A minibinder against uracil phosphoribosyltransferase

The target was uracil phosphoribosyltransferase from Halymeniaceae, an enzyme of pyrimidine salvage. Its binding site comprised the N-terminal strand, nearby loops and helices, and the C-terminal residues. All structures and effects on binding described here came from computation, and none from experiment.

Target sequence, possibly a single domain: MQLNIYIVSHPIIQQLSSQIMNPTLVSQNMYNESYRKLGLLMIYEVMRKWMYIQNIYIKQIDHIQTFCTLKQKESYMILTDLVDSYNFITDALNLIPGVELNHINFRQKLDKMNNCTINMNNKKQQKIIIVNLHINNDILINFLDYLTKEKHVKINQIKIICITCKHQILEKIGNKYPDLNIYTTKIL

Starting binder, 67 residues: GTTEYRLYIIDWDGDENRFDITAIKHKKKGSDDEDDYDEDYIVPPPKRPPTKNDKRVLQEFMDAFNN

Folding the sequences together gives this model.
């Protein structure tokens, strides 16, 4: 079993990622817009294999109208530290109908986690997106331990989104959580 | 020690080229330091030929682990 690493390498994402990693070279407004656009595009790539469309046929007097909508088979949740990531996810929330947003203070994972993480819906197979913009320490691993051991979340329910991640942390994650899906733009 | 990765490189059209990478850690030659390792990589050919962008991303991946 092995870690699944998705590198989103197309030119627009590479340009946006570069602007974020070089904040002194761009204006504050351009920096904030780069986060917002990158977040939208990264979530688009994550959702590519999860979302399906369905057609709704509306019968009129003399014809049938077709309306394309998303097939709402499963519920979606985004787990993130909103202090760091609100720009990243703001537009993406509109792409996922009915998505639940949960703020997590990764530094304070224990008894003081907000009630949203406690409200995991066991009746539906929930799809979970964890947004951790820069994976450079063990905090994500500790949170994954919490989700799998305390909340009984399966690894196949989880996709990770980051902009950068350190290879040392990827190695630790791969040893403990094989088959986890991680989307990034760059490995450090 | 060996670590295995599935590396998916997502390009402009959303098609993914998959590379199965095996990283092999071994002790540096002539070193008595137990923490002193080199990594070698085994990358079998993918189903479709790697593009120029694929080759760049693969090299960046392997370079990151050798630092």
């Amino acid at each position: 079993m092995q870690l699944n690493i998705y590198i989103v390498s197309h030119p627009i994402i590479q340009q946006l990622s570069s602007q974020i990693m070089n904040p002194t070279l761009v204006s504050q407004n351009m920096y904030n817009e780069s986060y917002r656009k990158l977040g939208l595009l990264m979530i688009y790539e994550v959702m590519r294999k999860w979302m399906y469309i369905q057609n709704i046929y509306i019968k009129q007097i003399d014809h049938i109208q077709t309306f394309c909508t998303l097939k709402q088979k499963e519920s979606y949740m985004i787990l993130t530290d909103l202090v760091d990531s609100y720009n990243f996810i703001t537009d993406a929330l509109n792409l996922i109908p009915g998505v639940e947003l949960n703020h997590i203070n990764f530094r304070q994972k224990l008894d003081k986690m907000n009630n949203c993480t406690i409200n995991m819906n066991n009746k539906k197979q929930q799809k979970i997106i964890i947004v951790n913009l820069h994976i450079n320490n063990d905090i994500l691993i500790n949170f994954l331990d919490y989700l799998t051991k305390e909340k009984h979340v399966k690894i196949n329910q989880i996709k990770i989104i980051c902009i950068t991640c350190k290879h040392q942390i990827l190695e630790k994650i791969g040893n403990k959580y094989p088959d986890l899906n991680i989307y990034t733009t760059k490995i450090l | 020690g060996t670590t295995e990765y599935r590396l998916y490189i997502i390009d402009w059209d959303g098609d993914e080229n998959r590379f199965d990478i095996t990283a092999i850690k071994h002790k540096k030659k002539g070193s008595d330091d137990e923490d002193d390792y080199d990594e070698d990589y085994i990358v079998p050919p993918p189903k479709r030929p790697p593009t120029k962008n694929d080759k760049r991303v693969l090299q960046e991946f392997m370079d990151a682990f050798n630092n």

The binder's first strand paired with the target's through backbone hydrogen bonds from binder Arg6, Tyr8 and Ile10. The binder's helix lay against target Ile7, His167, Ile187 and Leu188. Below, residues belong to the binder unless assigned to the target.

1. The predicted effect of proline in place of Glu4 on binding was neutral. Both residues, on the first strand, rested against target Gln2, and proline added a backbone hydrogen bond with target Leu3. Thr3 and Phe65 gained contacts, perhaps offset by losses that included the salt bridge from Lys25 to target Glu171. The starting design remained the current lead.

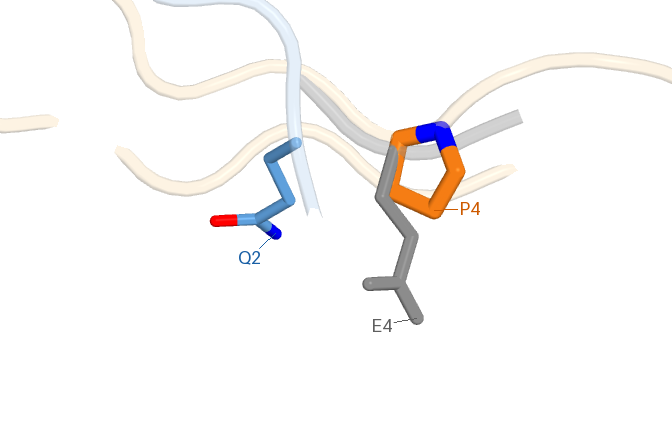
Proline (orange) in place of Glu4 (gray), beside target Gln2 (blue). In every panel, a dashed line is a polar contact in that particular model; the text follows the consensus of the predictions, so the two can differ.

2. When methionine was introduced in place of Glu4, the modelled complex was about as tight as before. Methionine lay against target Gln2 as glutamate had, suggesting that this contact needed no charge.

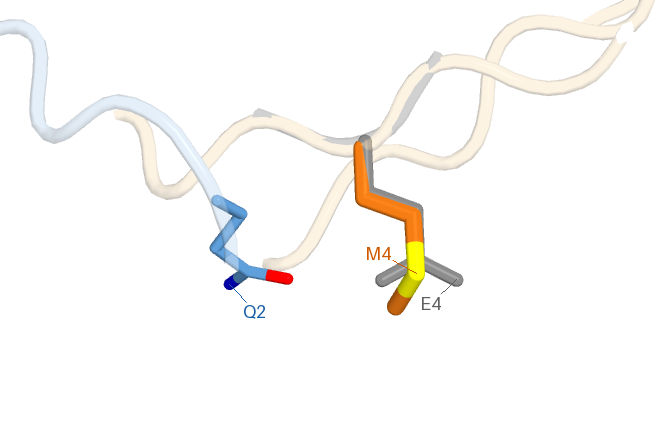
Methionine in place of Glu4, beside target Gln2.

3. The binder was given leucine in place of Gly14, and its predicted grip loosened greatly. This second-strand glycine had only grazed target Arg48, and the variant could not be placed reliably. There may have been no room for a large side chain, or the fold may have needed glycine's flexibility.

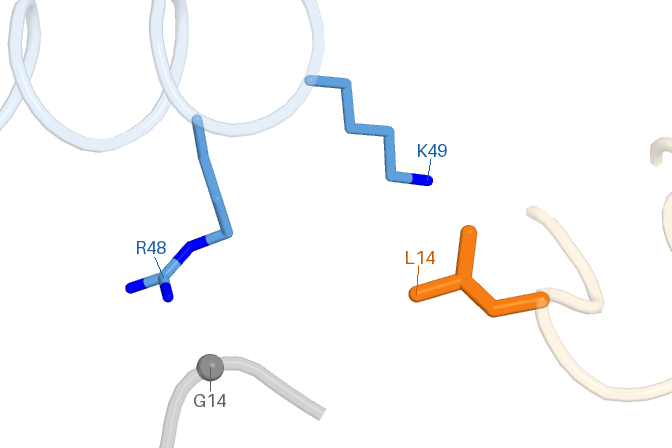
Leucine in place of Gly14, overlaid on the earlier pose near target Arg48 and Lys49.

4. Tyrosine in place of Glu39 probably made a better binder, by the computation. On the third strand, glutamate had sat near the like charge of target Glu171, whereas tyrosine hydrogen-bonded to that residue. Exchanging repulsion for attraction plausibly explained the gain, and this variant became the current lead.

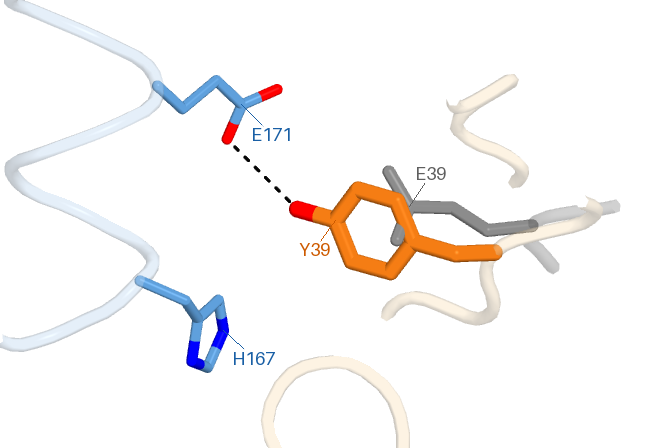
Tyrosine in place of Glu39, with target His167 and Glu171.

5. The binder with tryptophan in place of Phe61 was predicted to be comparable to the current lead. Either ring reached from the helix to target Ile5 and Ile187, so this hydrophobic patch apparently accepted extra bulk without rewarding it. Tyr39 gained a contact, while Trp12 and Ala64 lost some.

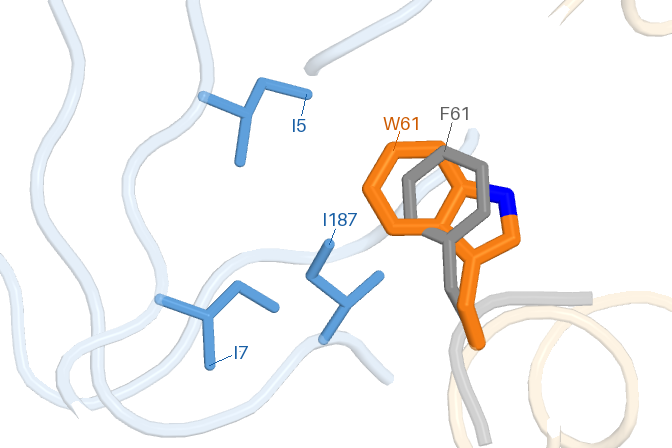
Tryptophan in place of Phe61, with target Ile5, Ile7 and Ile187.

6. Serine in place of Thr3, asparagine in place of Tyr5 and tyrosine in place of Phe65 together seemed to diminish predicted affinity. Ser3 and Asn5 hydrogen-bonded to target Glu171, which lost its bond to Tyr39, and Tyr65 on the helix bonded to the backbone of target Ile187 and Leu188. Losing Tyr5's packing against target Leu3 and Ile5 may have outweighed the new polar contacts, although no mutation was tested alone.

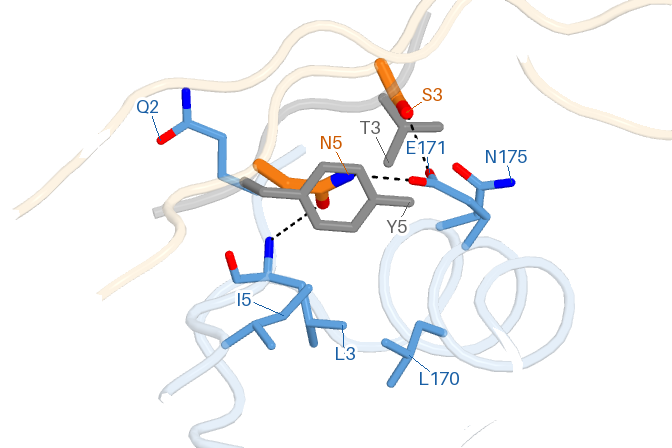
Asparagine in place of Tyr5 and serine in place of Thr3, near target Leu3, Ile5 and Glu171.

7. The computed effect of lysine in place of Asn53 was neutral. Lysine preserved the hydrogen bond from this helix position to target Ser9, and its added packing there brought no evident benefit.

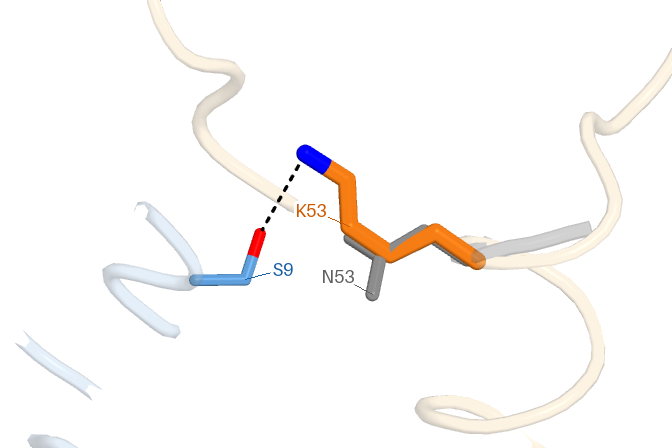
Lysine in place of Asn53, beside target Ser9.

8. When lysine was introduced in place of Arg18, predicted binding was little different. The second-strand arginine had merely brushed target Gln2, and lysine kept the charge without making a lasting contact, consistent with a peripheral position.

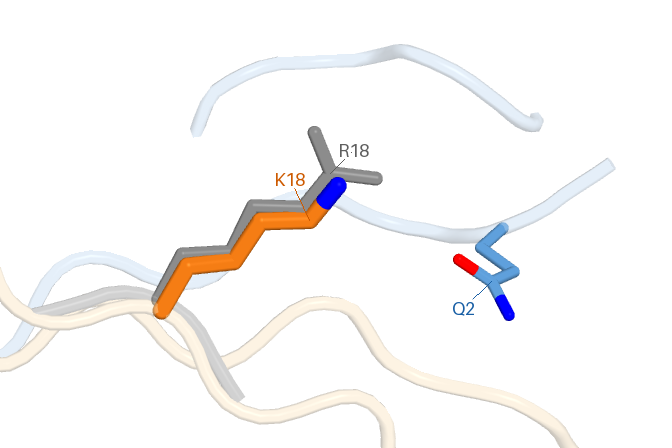
Lysine in place of Arg18, near target Gln2.

9. The binder received phenylalanine in place of Tyr8, and its modelled grip stayed much as it was. Packing against target Asn4 and Tyr6 survived, as did backbone bonds with target Ile5 and Ile7, so the hydroxyl appeared dispensable.

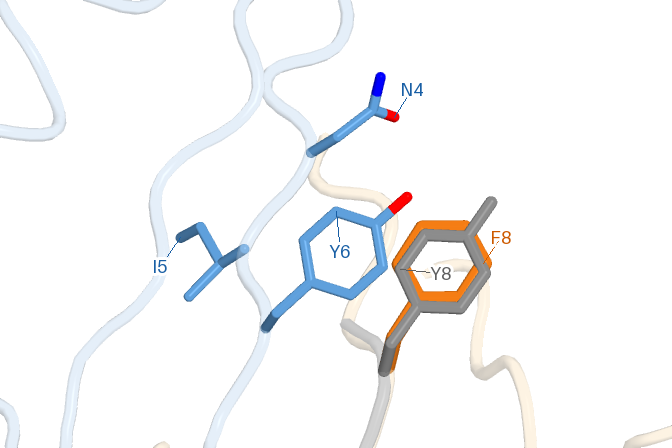
Phenylalanine in place of Tyr8, with target Asn4, Ile5 and Tyr6.

10. Lysine in place of Glu4, phenylalanine in place of Tyr5 and aspartate in place of Glu16 were, by prediction, probably a neutral combination. Lys4 still touched target Gln2 but lacked the backbone bond to target Leu3 that Glu4 made in the current lead. Phe5 retained the ring's packing against target Leu3 and Ile5. On the second strand, Asp16 kept the salt bridge to target Lys49 and added one to target Arg48. Small effects may have cancelled.

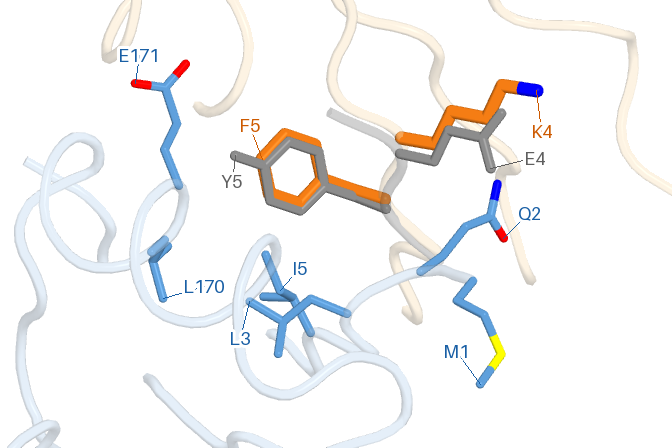
Phenylalanine in place of Tyr5 and lysine in place of Glu4, near target Gln2, Leu3 and Ile5.

11. The binder with proline in place of Glu4, now alongside Tyr39, was predicted to bind more strongly than the current lead, and replaced it. Proline stayed against target Gln2, but the backbone bond with target Leu3 disappeared, as did Arg6's hydrogen bond to target Gln2. These contacts did not explain the gain. Since the same mutation had been neutral earlier, its value may have depended on the surrounding sequence.

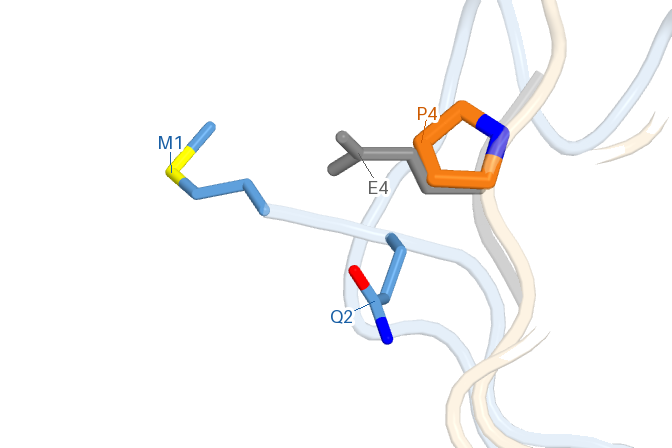
Proline in place of Glu4, with target Met1 and Gln2.

12. Phenylalanine in place of Tyr41 seemed to enhance computed affinity, and was carried forward. Neither third-strand residue held a steady contact with the target. Elsewhere, Phe61 gained packing against target Ile5, while hydrogen bonds from Tyr39 to target Glu171 and from Ala64 to target His167 were lost. The benefit was presumably indirect, perhaps a shift in how the binder sat.

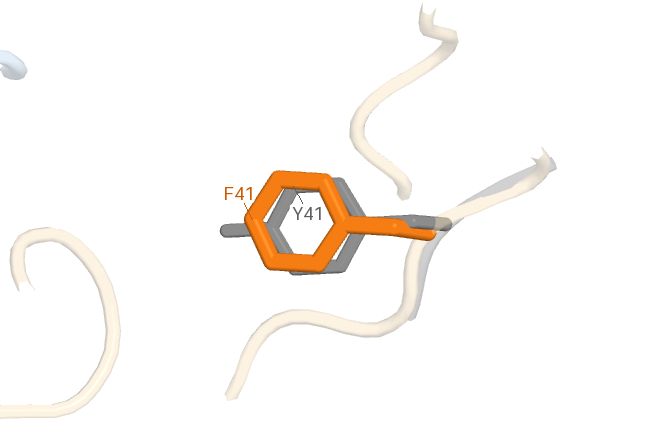
Phenylalanine in place of Tyr41, with no target residue near enough to show.

13. The predicted effect of phenylalanine in place of Glu34 was neutral. This loop position engaged the target with neither side chain, which probably explained its indifference to so different a chemistry.

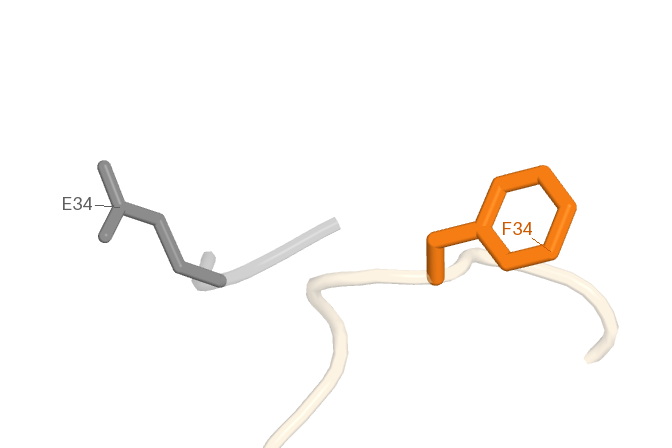
Phenylalanine in place of Glu34, with the earlier binder overlaid on the new pose and no target residue nearby.

14. When glutamine was introduced in place of Asp11, the complex was predicted to be far weaker, with no dependable binding geometry. Aspartate, at the end of the first strand, had only skimmed target Ser9 and His10. Such light contacts did not explain the loss, though the longer side chain may have fitted poorly.

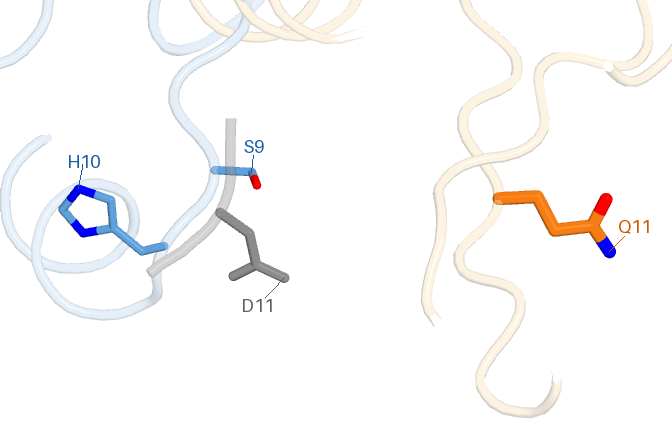
Glutamine in place of Asp11, overlaid on the earlier pose near target Ser9 and His10.

15. The binder was given valine in place of Ile9, and its predicted grip hardly changed. Both first-strand residues made only glancing contact with target Ile7 and Ser9, and both have the β-branched shape that suits a strand.

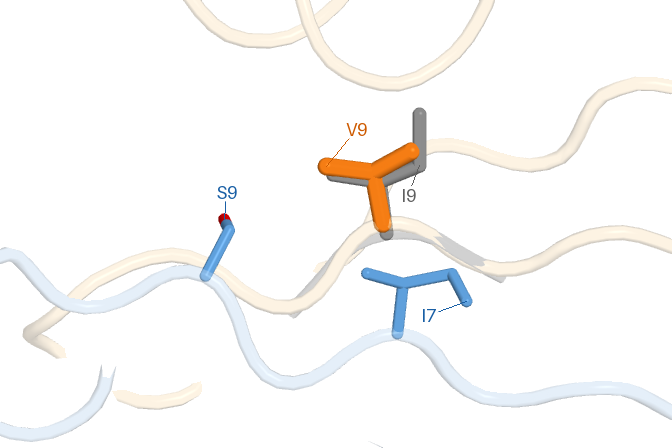
Valine in place of Ile9, with target Ile7 and Ser9.

16. Tyrosine in place of Gly14 was expected to make a far worse binder. Where glycine had lightly touched target Arg48, tyrosine left the complex without a reliable arrangement. As with leucine, crowding or backbone strain was a plausible cause.

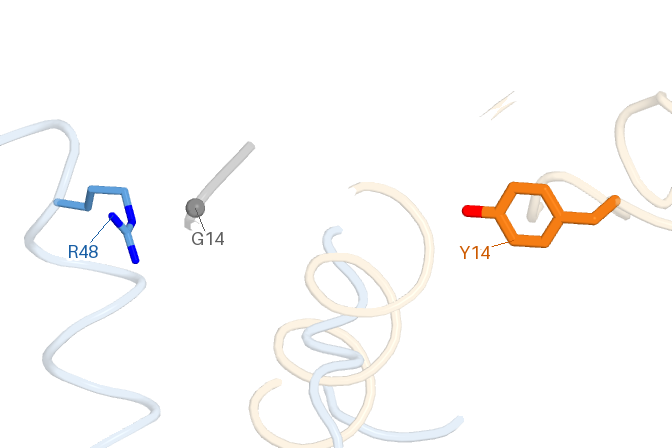
Tyrosine in place of Gly14, overlaid on the earlier pose near target Arg48.

17. The binder with threonine in place of Tyr5 was predicted to be far weaker than the current lead, and could not be positioned with confidence. Tyrosine had covered target Leu3 and Ile5 and made a backbone hydrogen bond to target Gln2. Threonine was probably too small to cover this patch, consistent with the earlier combinations containing asparagine and phenylalanine.

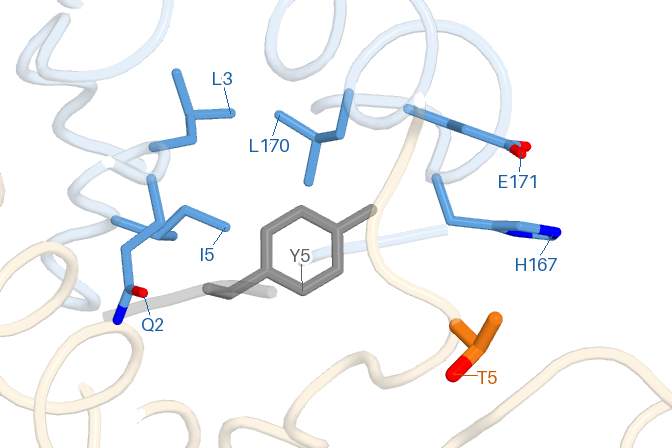
Threonine in place of Tyr5, overlaid on the earlier pose near target Gln2, Leu3 and Ile5.

18. Glutamate in place of Arg6, alanine in place of Asp11 and glutamine in place of Trp12 together seemed to enhance predicted affinity, and all were kept. Glu6 preserved the strand pairing and the packing against target Gln2 and Asn4, but lost arginine's hydrogen bond to target Asn4 and salt bridge with target Asp179. Ala11 grazed only target Ser9. In the adjoining loop, Gln12 still met target His10 and Pro11 but no longer target Ile12. These losses did not explain the improvement, and no single mutation could be credited.

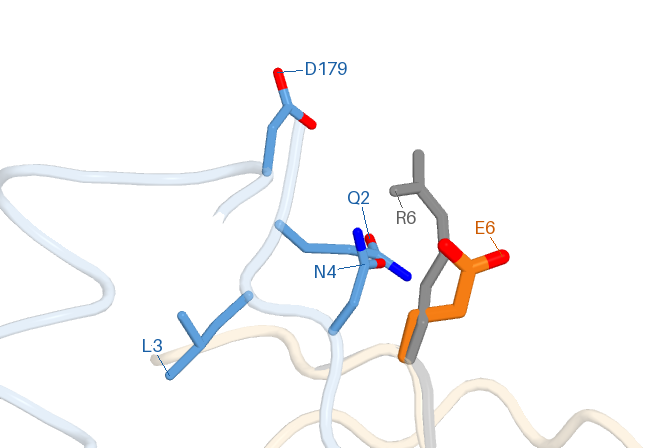
Glutamate in place of Arg6, with target Gln2, Leu3, Asn4 and Asp179.

Variant 18 was the best overall, with a confidently modelled interface and far better predicted binding than the starting design. It carried Pro4, Glu6, Ala11, Gln12, Tyr39 and Phe41.

Final sequence: GTTPYELYIIAQDGDENRFDITAIKHKKKGSDDEDDYDYDFIVPPPKRPPTKNDKRVLQEFMDAFNN

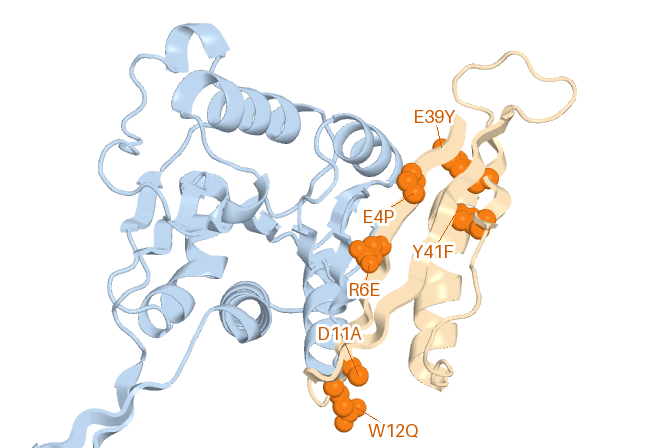
The final complex, with the target pale blue, the binder pale orange and side chains that differ from the start as orange spheres.

For this target, the predictions favored a strand that paired through binder positions 6, 8 and 10 with the backbone of target Leu3, Ile5, Ile7 and Ser9. Aromatic or aliphatic side chains at 5, 7, 8 and 10 covered the target strand, while Val57, Phe61, Ala64 and Phe65 added nonpolar packing from the helix. Around this core, Glu16 and Lys25 formed salt bridges with target Lys49 and Glu171, respectively.

The predictions also favored tyrosine over glutamate at 39, near target Glu171. For less evident reasons, they preferred proline at 4 once Tyr39 was present, phenylalanine at 41, and Glu6, Ala11 and Gln12 as a set. Exchanges between aromatic rings were tolerated at 8 and 61 and, in combination, at 5. The changes they disfavored were a small polar residue at 5, glutamine at 11 and a bulky side chain in place of Gly14.